Scientist: The target is an LpdD-like chaperone-like domain-containing protein from Methanosarcinaceae, possibly just one domain of it, and the binder is a nanobody.

Target sequence: MKTSKTIGRLTLLLEGKEVGSDLLVTLTGGKAHIGAAALAYPDKETGRITASVLSAPGHKEEKIALDGAKTLSKETKKTVLFAAGIHLDDISAEEIEEINKTCAEMVQNCLKNLD

Starting design: EVQLVESGGGLVQAGGSLRLFCAASGFTVRTYRMAWLRQAPGKRREWVADIYLLGDTDYADSVKDRFTISRDNAKNTVSLQMNSLKPEDTAIYFCARRDPVWGYSDNYGDDEYNYWGQGTQVTVSS

Computed backbone of the complex, before any changes:
């Protein structure tokens, strides 16, 4: 599964694939890379979504990765690895806010297109 | 407009079986987490079963191994097969759709359902 959305000078690309019964999802924009990754899964003992996040130094994608992994895991009952990497030179606070809103929208729409 | 219509309820003797149906319109059941809930007289509404976007299911302990949730994407319906029925299963049964919430900001238990039908009565006699 693959979808994109352009906001101003940035194109965001969301891609997903199965790894066995698990999901691997990437969200990239600008110069593609991995700034953060989160693993989320349903915990049978608590009924909650358990998640862990790893981020590279200086990268701020950890919230996007964490929120994306949790949302997808909660709605699919699958283990999800969500990697995010968004880089834009001289990014403004307004651009950061718009990116976060768009990422949330793209992930929620992704749920409607899962095969 | 989103609508959910339950059917298939009725009176059945303990130990019997019954199959409920939920017809959805205004959306595709395949693309949402769907659920059955029930409400017995004088009781709060309680969760019974979920079917997730990719087909996984989950059940309340009280109905596990007796009830089976399924969906038919071609007919855009969700079903609940109820076997080995007990008098305590007597309730109005509701079909519901859950809309995804971004993130997990308020932690465990934010499984609110935004759309649900008027329900179908199931009565199990002893």
């Amino acid at each position: 599964m693959k979808t994109s959305k352009t906001i101003g000078r940035l194109t965001l690309l969301l891609e997903g694939k199965e790894v066995g019964s698990d999901l691997l999802v990437t969200l990239t924009g600008g110069k593609a890379h991995i700034g953060a990754a989160a693993l989320a899964y349903p915990d049978k003992e608590t009924g909650r979504i358990t998640a862990s996040v790893l981020s590279a130094p200086g990268h701020k994608e950890e919230k996007i990765a964490l929120d994306g992994a949790k949302t997808l895991s909660k709605e699919t009952k699958k283990t999800v690895l969500f990697a995010a990497g968004i880089h834009l030179d001289d990014i403004s606070a307004e651009e950061i806010e718009e990116i976060n809103k768009t990422c949330a929208e793209m992930v929620q729409n992704c749920l409607k297109n899962l095969d | 407009e989103v609508q959910l219509v339950e059917s298939g309820g009725g009176l059945v003797q303990a130990g019997g079986s019954l199959r409920l149906f939920c017809a959805a319109s205004g959306f595709t059941v395949r693309t949402y987490r769907m659920a059955w809930l029930r409400q017995a007289p004088g009781k709060r509404r309680e969760w019974v079963a979920d079917i997730y976007l990719l087909g996984d299911t989950d059940y309340a302990d009280s109905v596990k191994d007796r009830f089976t949730i399924s969906r038919d994407n071609a007919k855009n319906t969700v079903s609940l097969q109820m076997n080995s029925l007990k008098p305590e299963d007597t309730a109005i049964y509701f079909c519901a759709r859950r809309d995804p919430v971004w993130g997990y900001s308020d932690n465990y238990g934010d499984d609110e359902y935004n759309y649900w039908g008027q329900g179908t009565q199931v009565t199990v006699s002893s």

How does this design sit on the target?

Colleague: All structures and binding effects here are predictions, with no binder made or tested. Numbering runs sequentially along each chain, without an antibody scheme.

In the binder's CDR2, Tyr52, Leu53 and Leu54 cover the end of a target helix and the following loop, Glu75 to Lys78, and reach target Leu111 and Leu114. Binder Asp56 and Asp58 form salt bridges with target Lys78 and Lys77. In CDR3, Trp102 lies across two helices, against target Asp67, Gly68, Thr71, Ala104 and Val107, while binder Tyr104 and Asp111 meet target Lys74. CDR1 touches the target's C-terminal end.

Scientist: The first step is Tyr104Asp + Ser105Asp, in CDR3. How does it fare?

Colleague: It is superior by the score and becomes the baseline, the design that further edits build on. Binder position 104 gives up its packing on target Lys74, and 105, previously free, just grazes target Lys70. Such sparse contacts explain little, though two added negative charges plausibly suit this lysine-rich surface.

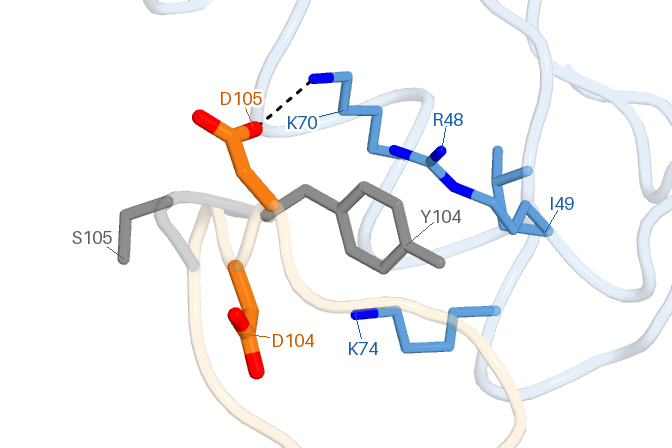
Tyr104Asp + Ser105Asp, with old side chains in gray, new ones in orange, and target Arg48, Ile49, Lys70 and Lys74 in blue. Each close-up shows one of several predicted models, with close polar atoms joined by dashes; the text follows the consensus of the predictions, so the two can differ.

Scientist: What about Arg30Lys + Tyr108Ala, in CDR1 and CDR3?

Colleague: The score is about level, so the baseline stays. There, binder Arg30 has a salt bridge to target Asp115, which lysine does not keep. Binder Tyr108 rests on target Gly47 and Arg48, whereas alanine only brushes Arg48. These contacts appear dispensable at this stage.

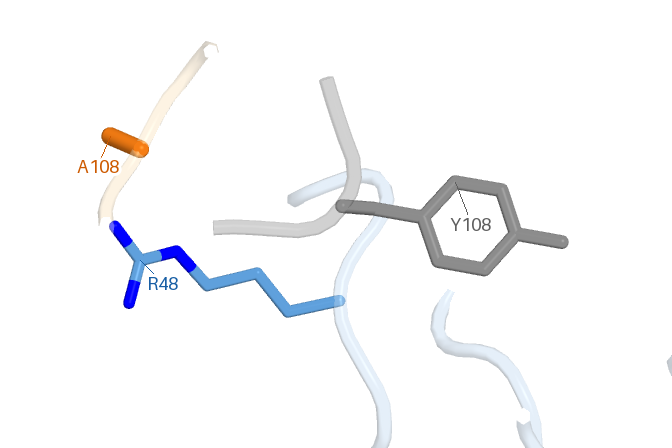
Tyr108Ala beside target Arg48, with the old binder laid onto the new pose.

Scientist: And Pro100Tyr + Asp104Phe, both in CDR3?

Colleague: That pair is far inferior by the score. Binder Pro100 had sat against target Glu75 and Leu111, while Asp104 had no lasting partner. The variant cannot be placed reliably, so its contacts are unknown. Trading a rigid proline and a charge for two bulky rings may disturb the loop.

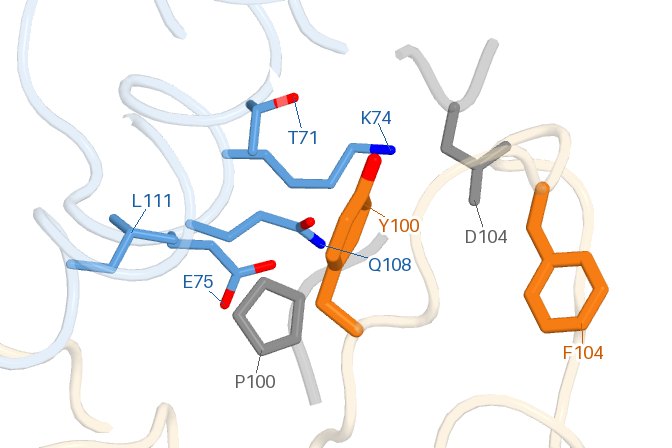
Pro100Tyr + Asp104Phe laid onto the earlier design's pose, with target Thr71, Lys74, Glu75, Gln108 and Leu111.

Scientist: How does Leu53Tyr + Gly109Tyr do?

Colleague: By the score, it is inferior. In CDR2, binder Leu53 had a backbone hydrogen bond with target Glu75 and nestled against Glu75 and Leu111; Gly109, in CDR3, had no steady contact. The variant's placement is uncertain, so crowding at 53 or lost flexibility at 109 are only guesses.

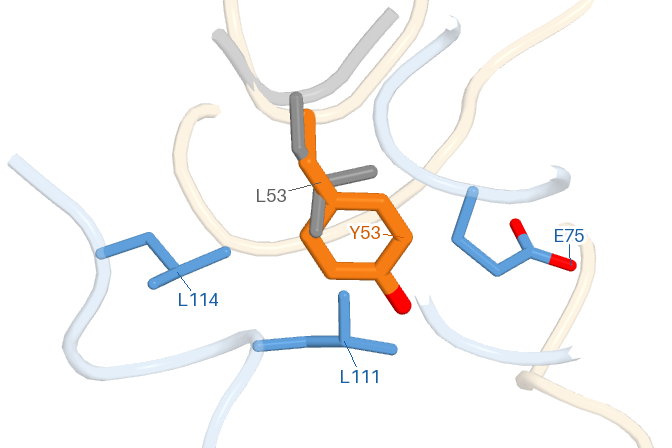
Leu53Tyr with target Glu75, Leu111 and Leu114.

Scientist: What does Asp111Glu do in CDR3?

Colleague: It is superior by the score and is carried forward. Binder Asp111 no longer holds the target steadily in the baseline, and neither does glutamate. Elsewhere, binder Asp104 and Asp105 gain salt bridges to target Lys70 and Lys74, and binder Arg98 settles against target Glu75. The longer side chain may act indirectly, by shifting the loop.

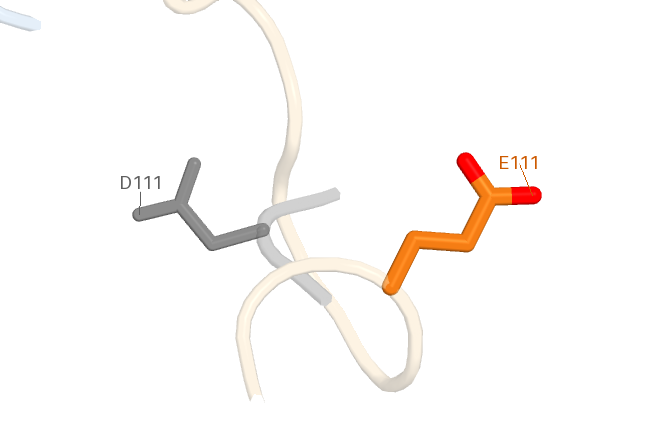
Asp111Glu, with the old binder laid onto the new pose and no target residue close enough to draw.

Scientist: What comes of Asn107Ile + Asp110Glu, in the same loop?

Colleague: The score is essentially unchanged, and neither edit is kept. Binder position 107 hydrogen-bonds to target Lys74 through its backbone with either side chain, and 110 stays unengaged. The isoleucine finds no new packing here.

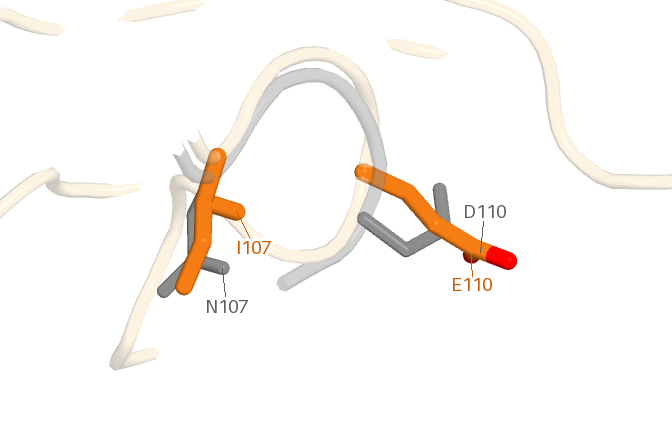
Asn107Ile + Asp110Glu, with no target residue close enough to draw.

Scientist: And Asn107Ile + Gly109Ser?

Colleague: This step is far superior by the score, and both edits enter the baseline. Binder Ile107 leaves target Lys74 to lie against Pro42, Gly47, Arg48 and Ile49 in the target's strands, with a backbone-to-backbone hydrogen bond to Gly47. Proline and isoleucine offer it a suitably nonpolar surface.

Salt bridges rearrange too: binder Asp104 gains target Lys74, binder Asp105 gains target Arg48, and binder Asp58 switches from target Lys77 to Lys44. Target Lys74 loses a hydrogen bond from binder Arg33, but also the nearby like charge of binder Arg98. Ser109 has no steady contact itself. Since the same isoleucine brought no gain alongside Asp110Glu, serine may help shape the loop, but neither edit can take sole credit.

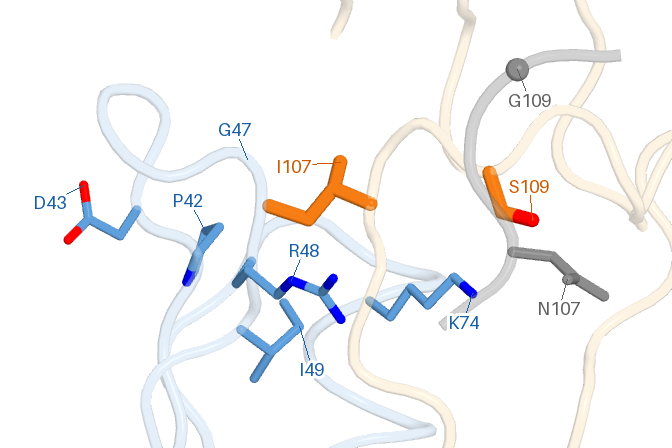
Asn107Ile + Gly109Ser with target Pro42, Gly47, Arg48, Ile49 and Lys74, the old binder laid onto the new pose.

Scientist: What happens with Asp104Tyr, which restores the starting residue?

Colleague: The result is inferior by the score. The salt bridge to target Lys74 gives way to a glancing touch, and binder Asp106 loses its backbone hydrogen bond to that lysine. This single edit suggests that the negative charge is useful here.

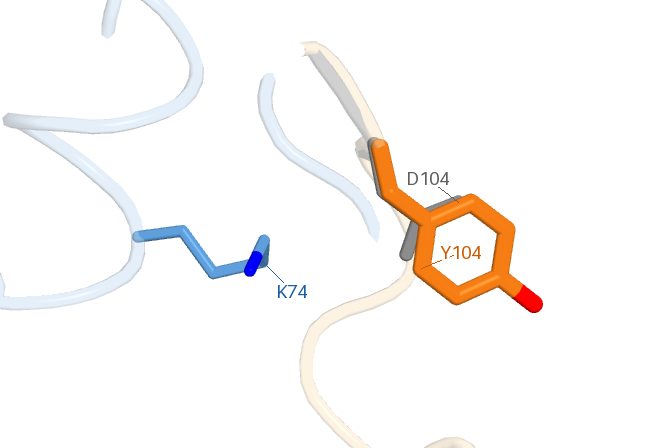
Asp104Tyr beside target Lys74.

Scientist: How about Tyr52Ala, in CDR2?

Colleague: It is inferior by the score, and by a wide margin. The tyrosine spans target Lys74 through Lys77, while alanine reaches only Thr76 and Lys77. Binder Asp56 and Thr57 also lose hold of Lys77. Binder Asp50 gains a salt bridge to it, and binder Arg33 meets target Glu75, though with its charge near Lys77. The broad ring probably both covers the helix end and positions its neighbours.

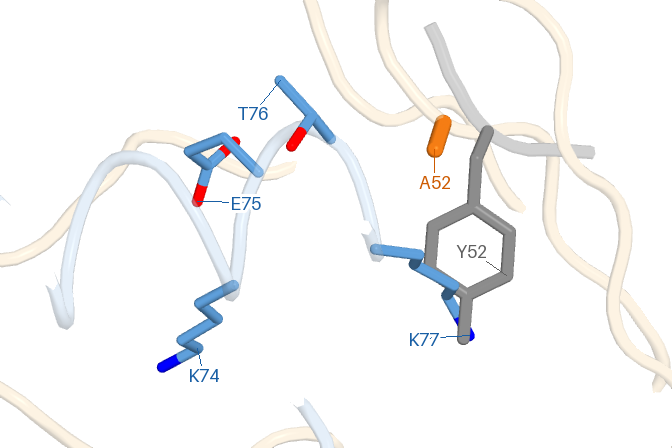
Tyr52Ala with target Lys74, Glu75, Thr76 and Lys77.

Scientist: What does Asp104Lys give?

Colleague: A design inferior by the score. Binder position 104 now has a backbone hydrogen bond to target Lys74 in place of the salt bridge. New contacts from binder Arg33 to that lysine's backbone and from Trp102 to target Gln108 apparently cannot offset the reversed charge.

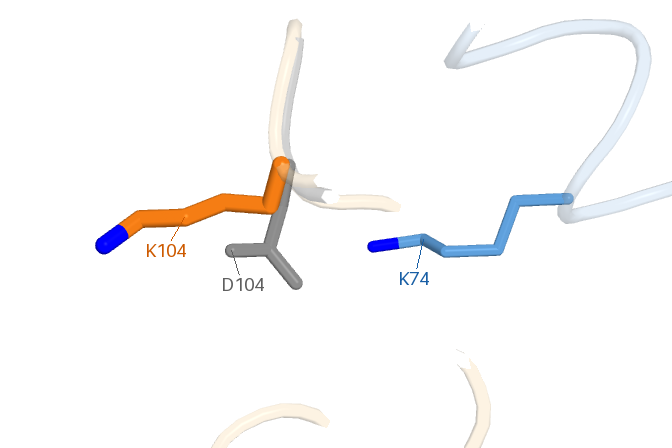
Asp104Lys beside target Lys74.

Scientist: And Asp56Ser + Asp106Leu, in CDR2 and CDR3?

Colleague: Together they are inferior by the score. Binder Ser56 still touches target Lys77 but cannot form the salt bridge to Lys78. Binder Leu106 keeps the packing on target Arg48 and the backbone bond to Lys74, while binder Tyr108 slips off target Gly47. Removing two acids beside basic residues is a likely cost, though their shares cannot be separated.

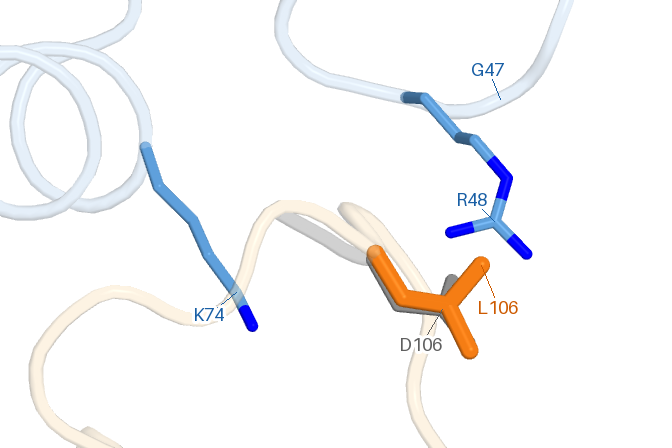
Asp106Leu with target Gly47, Arg48 and Lys74.

Scientist: Where does Glu112Gly, in CDR3, land?

Colleague: It is far inferior by the score. Binder Glu112 had a salt bridge with target Lys74, despite lying near the like charge of target Glu75. Glycine holds nothing, and binder Arg98 is again close to Lys74. The glutamate may balance these positive charges, and glycine may also loosen the loop.

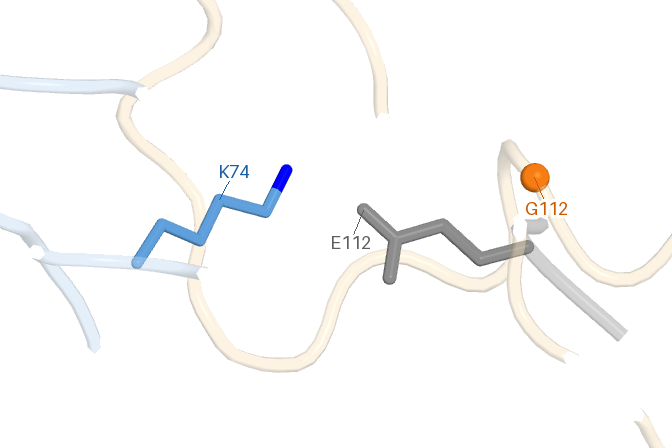
Glu112Gly beside target Lys74.

Scientist: What about Leu53Tyr + Asp104Ile?

Colleague: By the score, that is far inferior. Binder Tyr53 retains leucine's contacts with target Glu75 and Leu111. Ile104, however, hardly reaches target Lys74, and both its salt bridge and binder Asp106's backbone bond to that lysine disappear. Binder Arg33 gains bonds to target Glu75 and the Lys74 backbone, but brings positive charge near the lysine. The lost acid fits the single edits at 104, though tyrosine may add its own cost.

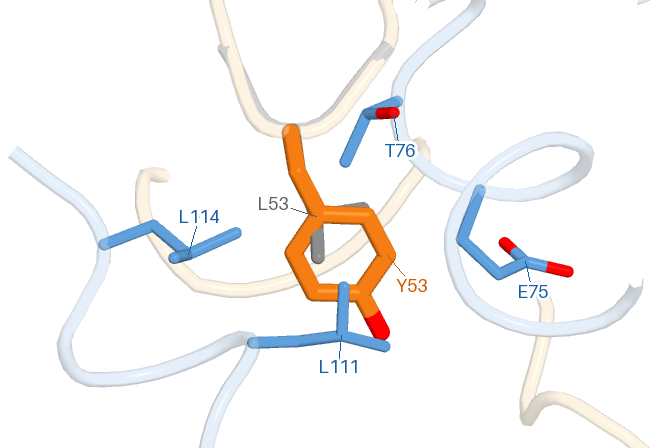
Leu53Tyr with target Glu75, Thr76, Leu111 and Leu114.

Scientist: How does Asp104Phe + Tyr108Pro compare?

Colleague: It comes out far inferior by the score. Binder Phe104 leans on target Lys74 without pairing its charge, and Pro108 loses tyrosine's contact with target Gly47. Binder Asp105 loses its salt bridge to target Arg48 and backbone bond to Ile49. Binder Asp58 returns from target Lys44 to Lys77, and binder Arg98 nears target Lys74. Much of the arrangement along the strands seems undone, perhaps partly because proline restricts the backbone.

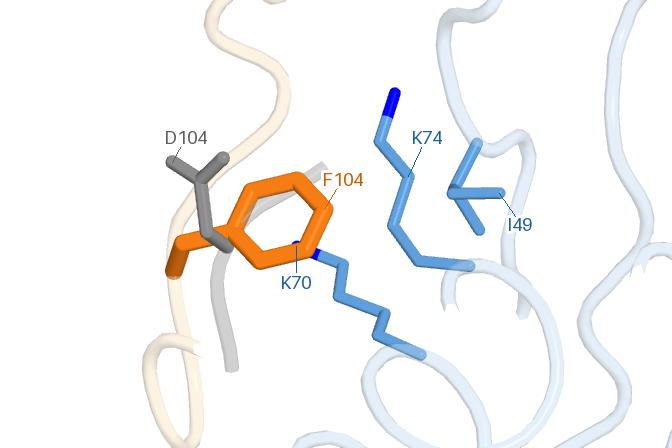
Asp104Phe with target Ile49, Lys70 and Lys74.

Scientist: And Trp102Val + Asp105His, in CDR3?

Colleague: That variant is inferior by the score. Valine touches only target Asp67 and Gln108, where tryptophan lay broadly across both helices. Binder His105 keeps the backbone bond to target Ile49, but leaves Lys70 and trades the Arg48 salt bridge for a hydrogen bond and packing. Either edit could be responsible, despite new hydrogen bonds from binder Arg33 and Gly103.

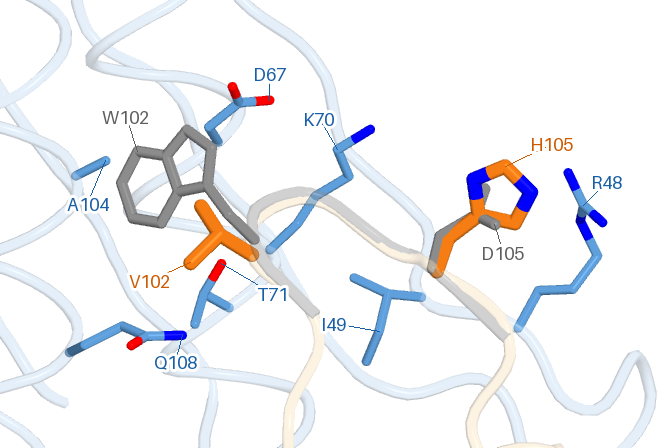
Trp102Val + Asp105His with target Arg48, Ile49, Asp67, Lys70, Thr71, Ala104 and Gln108.

Scientist: What follows from Pro100His + Tyr108Glu?

Colleague: The pair is inferior by the score. Binder His100 keeps target Glu75 and adds Leu111, and Glu108 still rests on target Gly47. The only lost contact is between binder Asp105 and target Lys70, so the contacts explain little. Proline's rigidity may matter.

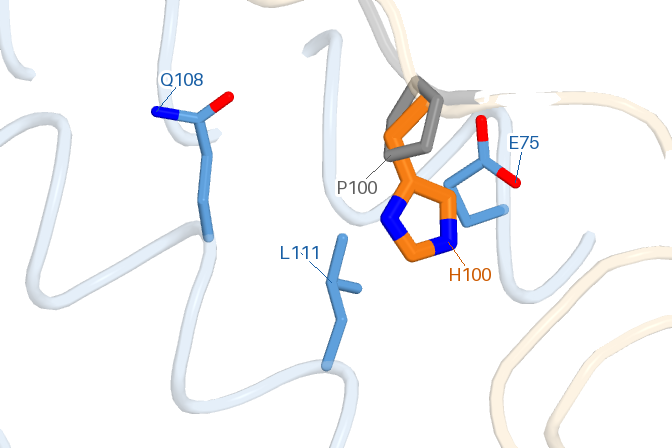
Pro100His with target Glu75, Gln108 and Leu111.

Scientist: How does Tyr32Trp fare in CDR1?

Colleague: It is inferior to the baseline by the score. Tyrosine had no stable contact, whereas the larger ring reaches target Gln108. Target Lys70 gains a backbone bond from binder Gly103 and loses its packing with binder Asp105. The cause is unclear, but added contact alone does not ensure better predicted binding.

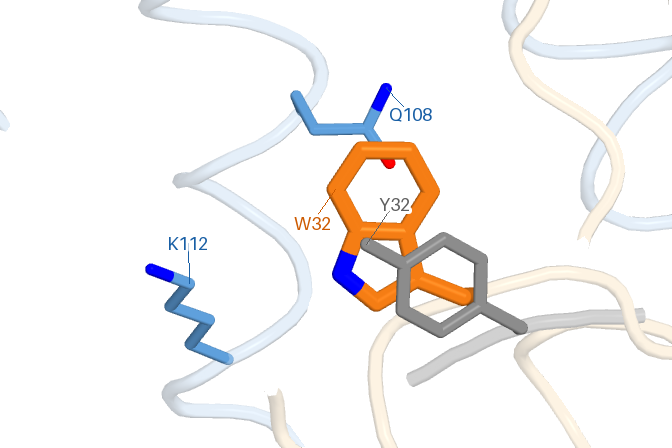
Tyr32Trp with target Gln108 and Lys112.

Scientist: And Ile107Gln, in CDR3?

Colleague: Glutamine is inferior by the score. It keeps the backbone bond to target Gly47 and contact with Ile49, but no longer packs against Pro42, Gly47 or Arg48. Binder Arg33 regains its bond to the target Lys74 backbone. This single edit suggests that a branched, nonpolar side chain fits the patch better than a polar one.

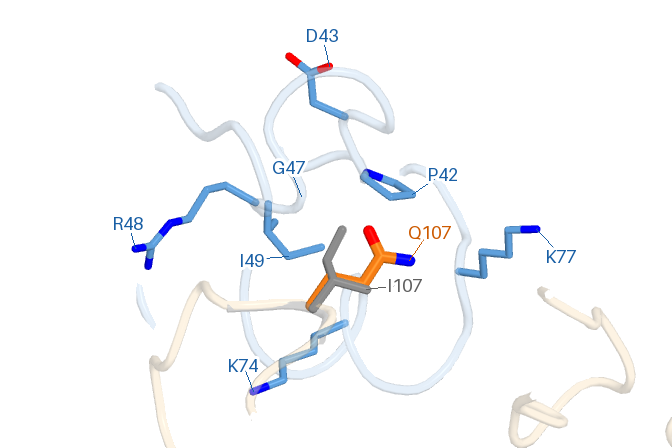
Ile107Gln with target Pro42, Asp43, Gly47, Arg48, Ile49, Lys74 and Lys77.

Scientist: Which design is best overall?

Colleague: The one carrying Tyr104Asp + Ser105Asp + Asn107Ile + Gly109Ser + Asp111Glu. It is far superior to the start by the score, and its interface is predicted with confidence.

Final design: EVQLVESGGGLVQAGGSLRLFCAASGFTVRTYRMAWLRQAPGKRREWVADIYLLGDTDYADSVKDRFTISRDNAKNTVSLQMNSLKPEDTAIYFCARRDPVWGDDDIYSDEEYNYWGQGTQVTVSS

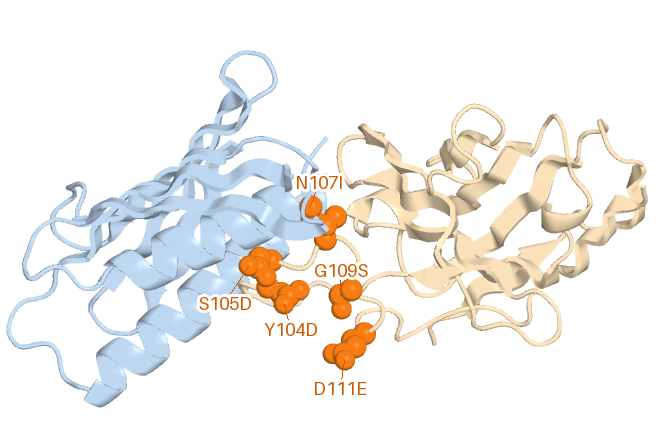
The final complex, with the target in pale blue, the binder in pale orange, and side chains that differ from the start as orange spheres.

Scientist: So what does this target want from a binder?

Colleague: The predictions favor acids facing its basic residues: binder Asp104 and Glu112 at target Lys74, each supported by single edits, and, less directly, binder Asp105 at target Arg48 and binder Asp56 at target Lys78. They also favor an aromatic ring at binder 52 over the helix end, and a branched hydrophobe at 107 against target Pro42 and Ile49.

Binder Leu53, Pro100 and the broad ring of Trp102 look worth keeping, though they were only changed in pairs. Binder Ser109 and Glu111 may help by shaping CDR3 without steady target contact. The predictions argue against removing or reversing the negative charge near target Lys74, shrinking Tyr52, replacing Ile107 with a polar side chain, or adding bulk at binder 32, and probably at 53 and 100 too.